# Shaping a nanobody against Drosophila CG2811

The starting design is a 115-residue nanobody that sets all three CDR loops against CG2811, a putative gamma-glutamylcyclotransferase from Drosophila melanogaster. Nothing here has been made or tested, so every structure and binding effect is a prediction.

Target: MAEKLRMAARVFVYGTLKRGEPNHHWLTKKENGQARFLGRGKTETKFPLVVGTRYNIPFLLARPGEGNHIEGEVYEVDETMLSKLDILEDYPDYYDREQQTILMEQNETIQCWLYLIRNFPDKMLAKELLISYHNTPERPYNEKSVRTVSARDDLSY

Starting nanobody: QLQLVESGGGLVQAGGSMRLSCAASRNLRSFIAGWHRQAPGKQRELVAKIFLGETTYADSVKGRFTISRDNTKNTVYLQMNSLKVEDTAVYYCAAIRLLTGELYWGQGTQVTVSS

Numbering runs sequentially along each chain and follows no antibody scheme. In CDR1, Arg26 forms salt bridges with target Asp90 and Asp93, while Arg29 and Ser30 hydrogen-bond to the target's backbone. CDR2 rests Phe51 and Leu52 on target Trp26. In CDR3, Arg97 pairs with target Asp90, and Leu98 lies against target Trp26 and Leu88. Each variant is built on, and compared with, the best design so far, called the template.

## CDR1 and the acidic patch

The predicted consequence of S30A, L98V and E102D is preserved binding. Ala30 still touches target Asp90 but loses serine's hydrogen bonds to that residue and the Ile87 backbone. Val98 keeps leucine's partners, and position 102 makes no lasting contact either way. The nanobody shifts, and its Arg29 gains salt bridges to target Asp90 and Asp93, which may compensate. The template stays.

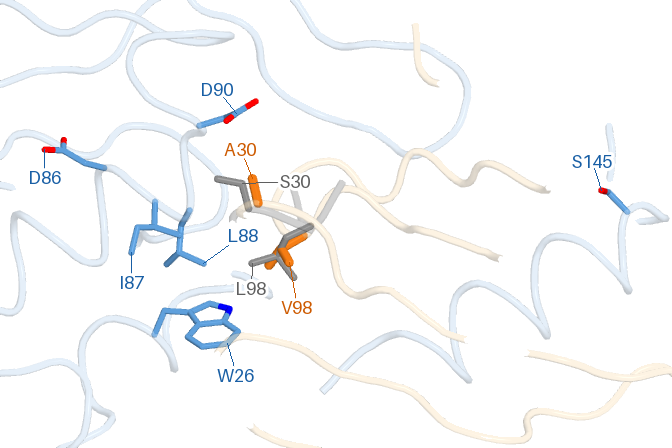
L98V and S30A near target Trp26, Ile87, Leu88 and Asp90, with old side chains gray, new ones orange and target residues blue. The close-ups each come from a single predicted structure, whose polar contacts are dashed; a bond that most other predictions lack is treated as absent in the text.

When R26N, S30Y and L103H are modeled, the complex is greatly destabilized. No reliable pose emerges to show new contacts. Binder Leu103 has no steady partner to lose, but Asn26 lacks the charge that pairs with the target's aspartates, and Tyr30 may be too bulky for serine's place.

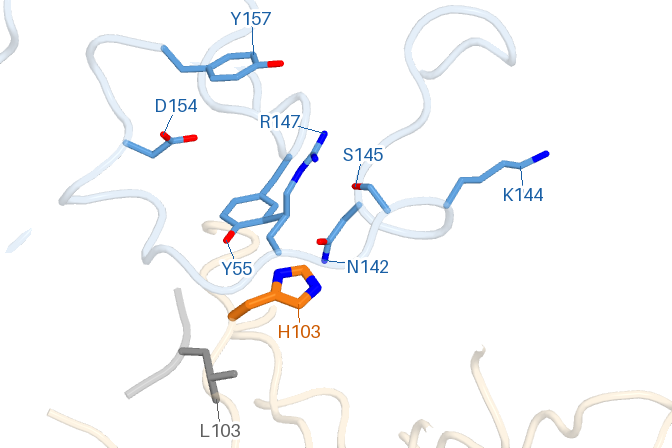
L103H with target Tyr55, Asn142, Arg147 and Asp154.

In the calculations, S30A alone appears to compromise binding severely, leaving the nanobody's placement uncertain. The swap removes only a hydroxyl, so its hydrogen bonds to target Ile87 and Asp90 probably help anchor this template. The first variant's other swaps seem to have masked that cost.

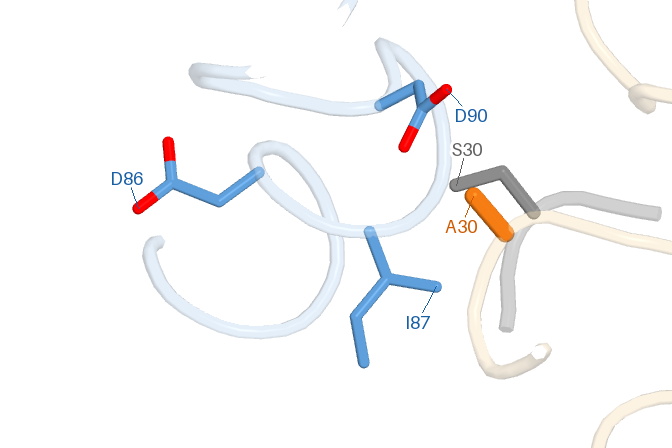
S30A beside target Asp86, Ile87 and Asp90.

## CDR3 and the neighboring loops

Now, when it comes to I96E, predicted binding stays about where it was. Binder Ile96 leans on target Lys144, and glutamate keeps that contact while adding a salt bridge. However, the pose moves and binder Phe51 and Leu52 lose contact with target Trp26 and Ile87, respectively, perhaps canceling the gain.

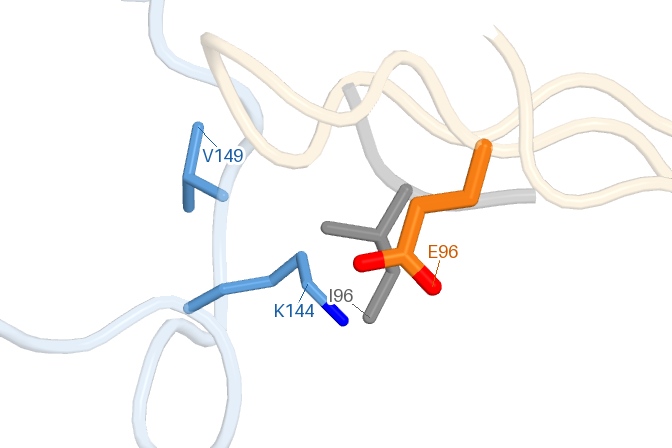
I96E with target Lys144 and Val149.

Swapped into the template, E54D, L99M and L103F do not appreciably alter modeled binding. The shorter Asp54 loses the salt bridge to target Lys29 but also escapes the like charge of target Glu31. Met99 only brushes several residues where leucine presses on target Glu89, while Phe103 finds new contacts with target Val149 and Asp154. Gains and losses seem to balance, and the swaps are not kept.

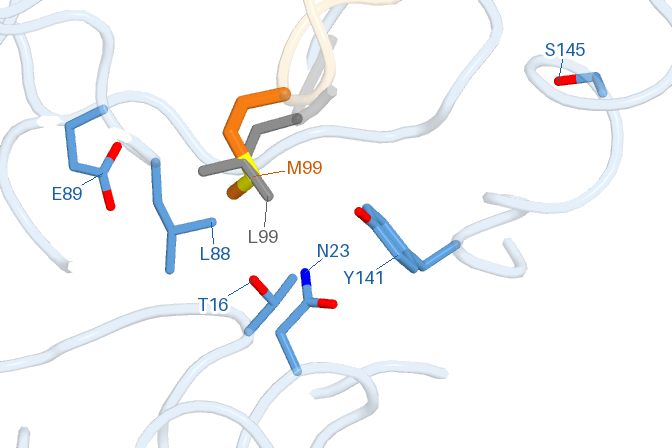
L99M among target Thr16, Asn23, Leu88, Glu89 and Tyr141.

Scoring R29L, S30K and I96E suggests much poorer binding, with no dependable pose. Since I96E alone is neutral, suspicion falls on CDR1. Leu29 cannot make arginine's hydrogen bond to the backbone of target Tyr91, and Lys30 may be too long to replace serine, although its charge suits the acidic patch.

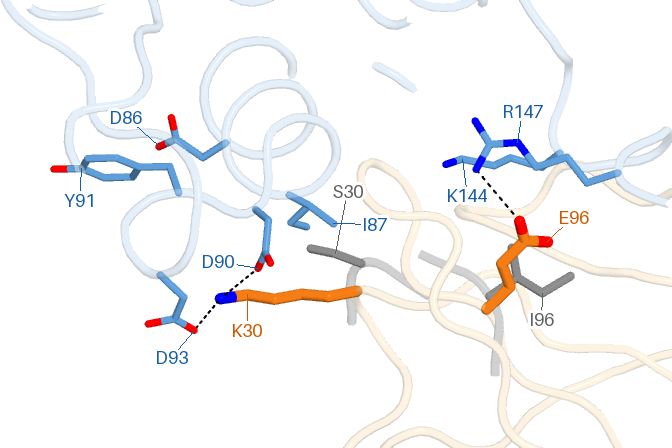
S30K and I96E with target Ile87, Asp90, Lys144 and Arg147.

The computed consequence of I96D, L98W and L99F is greatly weakened binding. The original leucines fit against target Trp26, Leu88 and Glu89, and aromatic rings may overfill that space. Without a trustworthy structure, neither that explanation nor a role for Asp96 can be checked.

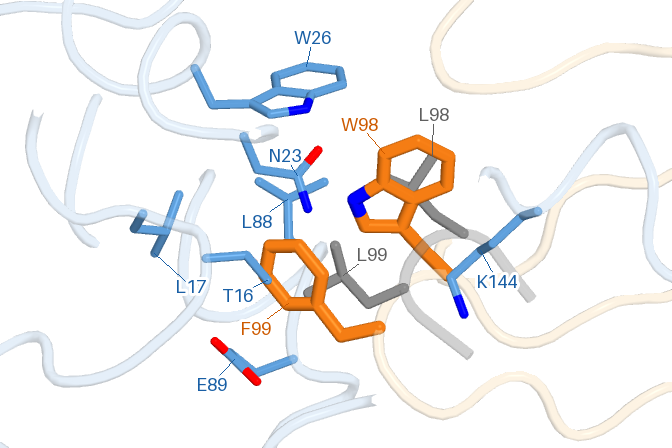
L98W and L99F near target Asn23, Trp26, Leu88 and Glu89.

When F31E, F51I and G101H are modeled, the complex is strongly destabilized and its geometry is unclear. Glu31 puts negative charge near target Asp90, Ile51 removes the ring resting on target Trp26, and His101 adds bulk where glycine grazes target Tyr55 and Asn142. Any of these could contribute.

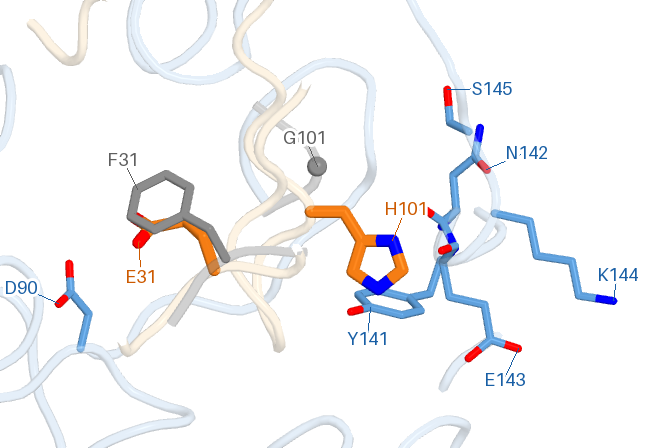
F31E and G101H with target Asp90, Tyr141, Asn142 and Lys144.

By the calculations, L98I appears to boost binding slightly. Isoleucine keeps leucine's contacts with target Trp26 and Leu88 but branches closer to the backbone. The pose adjusts, bringing binder His36, Lys49 and Ile96 against target Leu155, which may explain the small gain. This variant becomes the template.

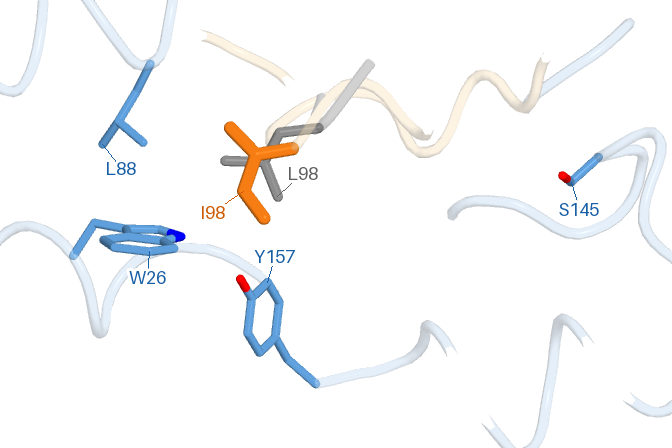
L98I beside target Trp26 and Leu88.

## CDR1 and the target's C-terminal region

As for S30A on this new template, predicted binding gets far worse. The hydrogen bonds to target Ile87 and Asp90 are again removed, and again no convincing pose forms. Binder Ile98 evidently does not cover the loss.

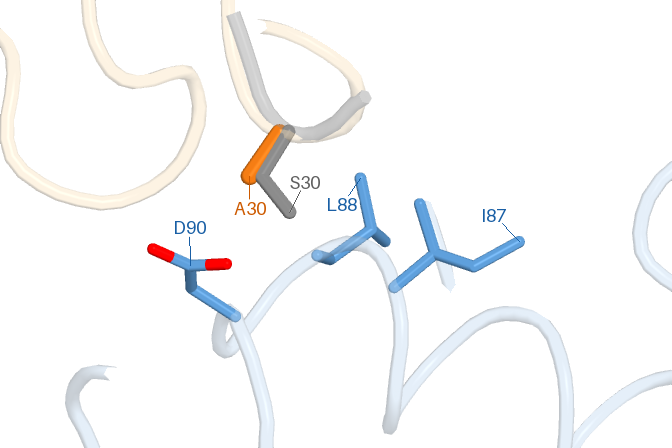
S30A with target Ile87, Leu88 and Asp90.

Placed in the template, I32W leaves expected binding essentially unaltered. Isoleucine touches target Leu155, whereas tryptophan finds no steady partner. The nanobody shifts, losing other Leu155 contacts while its Phe51 reaches target Ile87 and its Glu54 pairs with target Lys29. The trade looks even, and Ile32 stays.

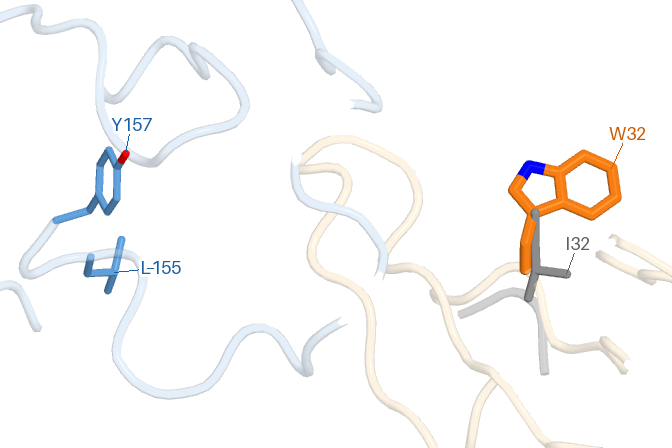
I32W near target Leu155 and Tyr157.

Scoring R29L, S30A and G101F suggests far better binding. Where glycine hardly reaches the target, Phe101 nestles against its Tyr55, Ile57, Tyr141, Asn142 and Glu143. Binder Leu103 also gains a backbone-to-backbone hydrogen bond with target Ala151. Meanwhile, Leu29 and Ala30 give up their predecessors' hydrogen bonds.

A plausible reading is that the ring fills an aromatic, partly hydrophobic site and makes the CDR1 bonds dispensable, although no variant isolates G101F. All three swaps enter the template.

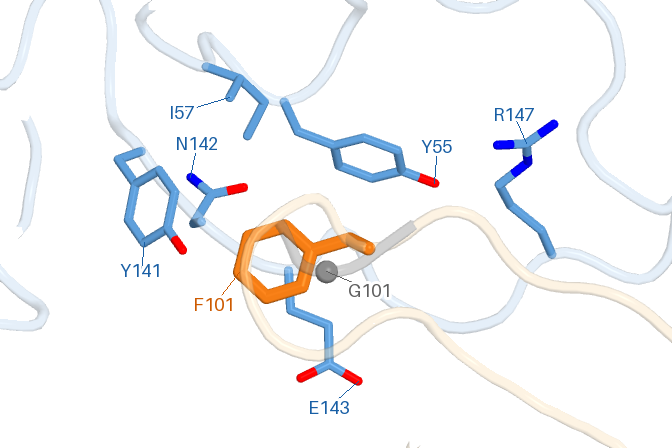
G101F among target Tyr55, Ile57, Tyr141, Asn142 and Glu143.

## Around target Lys84 and Arg147

The predicted consequence of I32T, L52E and I96E is slightly strengthened binding. Leu52 only skims the target in this template, and Ile96 has no steady contact. As glutamates, they form salt bridges with target Lys84 and Arg147, respectively. Position 32 has no lasting partner before or after, so charge pairing is the likelier cause, though the swaps are not separated. All three are carried forward.

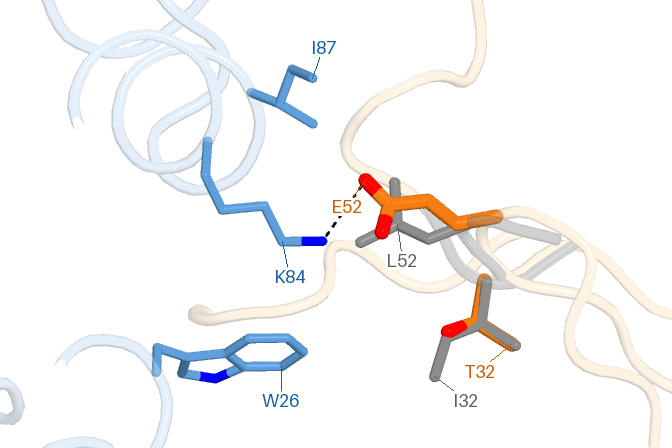
L52E and I32T with target Trp26, Lys84 and Ile87.

When L103W is modeled, the complex is about as stable as before. Tryptophan retains the backbone bond to target Ala151, lies against target Val146 and hydrogen-bonds to the backbone of target Ser145. Binder Glu96 loses its bridge to target Arg147, possibly offsetting those additions. The template keeps Leu103.

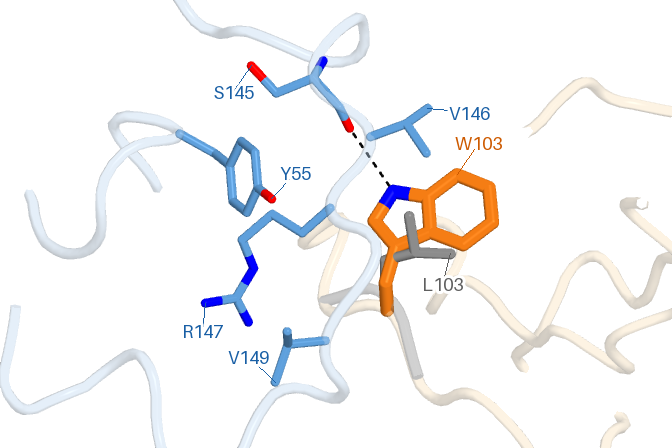
L103W near target Ser145, Val146 and Arg147.

In the model, A30G, E52L and G53S together appear neutral. Gly30 loses alanine's packing on target Asp90, Leu52 trades a salt bridge for packing against target Lys84 and Ile87, and position 53 remains without a steady partner. Binder Asn27 gains a hydrogen bond to target Asp93 while the Glu96 bridge disappears. These exchanges seem to cancel, and the template stands.

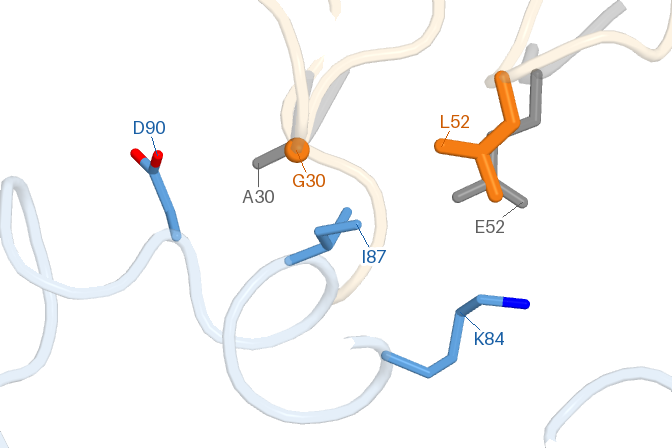
E52L and A30G with target Lys84, Ile87 and Asp90.

## The whole interface

The best design carries R29L, S30A, I32T, L52E, I96E, L98I and G101F. Its modeled pose is confident, and it is predicted to bind far better than the start.

Final nanobody: QLQLVESGGGLVQAGGSMRLSCAASRNLLAFTAGWHRQAPGKQRELVAKIFEGETTYADSVKGRFTISRDNTKNTVYLQMNSLKVEDTAVYYCAAERILTFELYWGQGTQVTVSS

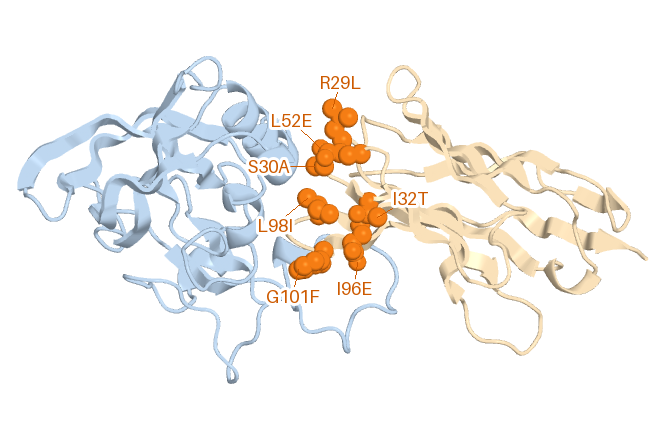
The final complex, with the target pale blue, the binder pale orange and side chains that differ from the start as orange spheres.

The predictions favor a binder with arginines at 26 and 97 facing target Asp90, phenylalanine at 51 on target Trp26, and a largely hydrophobic CDR3 tip. That tip has medium-sized aliphatic residues at 98 and 99 against target Leu88, and phenylalanine at 101 against target Tyr55, Ile57 and Tyr141. Glutamates at binder 52 and 96 suit target Lys84 and Arg147, though the expected benefit is small.

They disfavor removing the binder's Ser30 hydroxyl without compensating changes. Large residues at 30, paired aromatics at 98 and 99, and an acid at 31 are also suspect, although each appears only alongside other swaps. A new contact is best judged together with whatever it displaces elsewhere in the interface.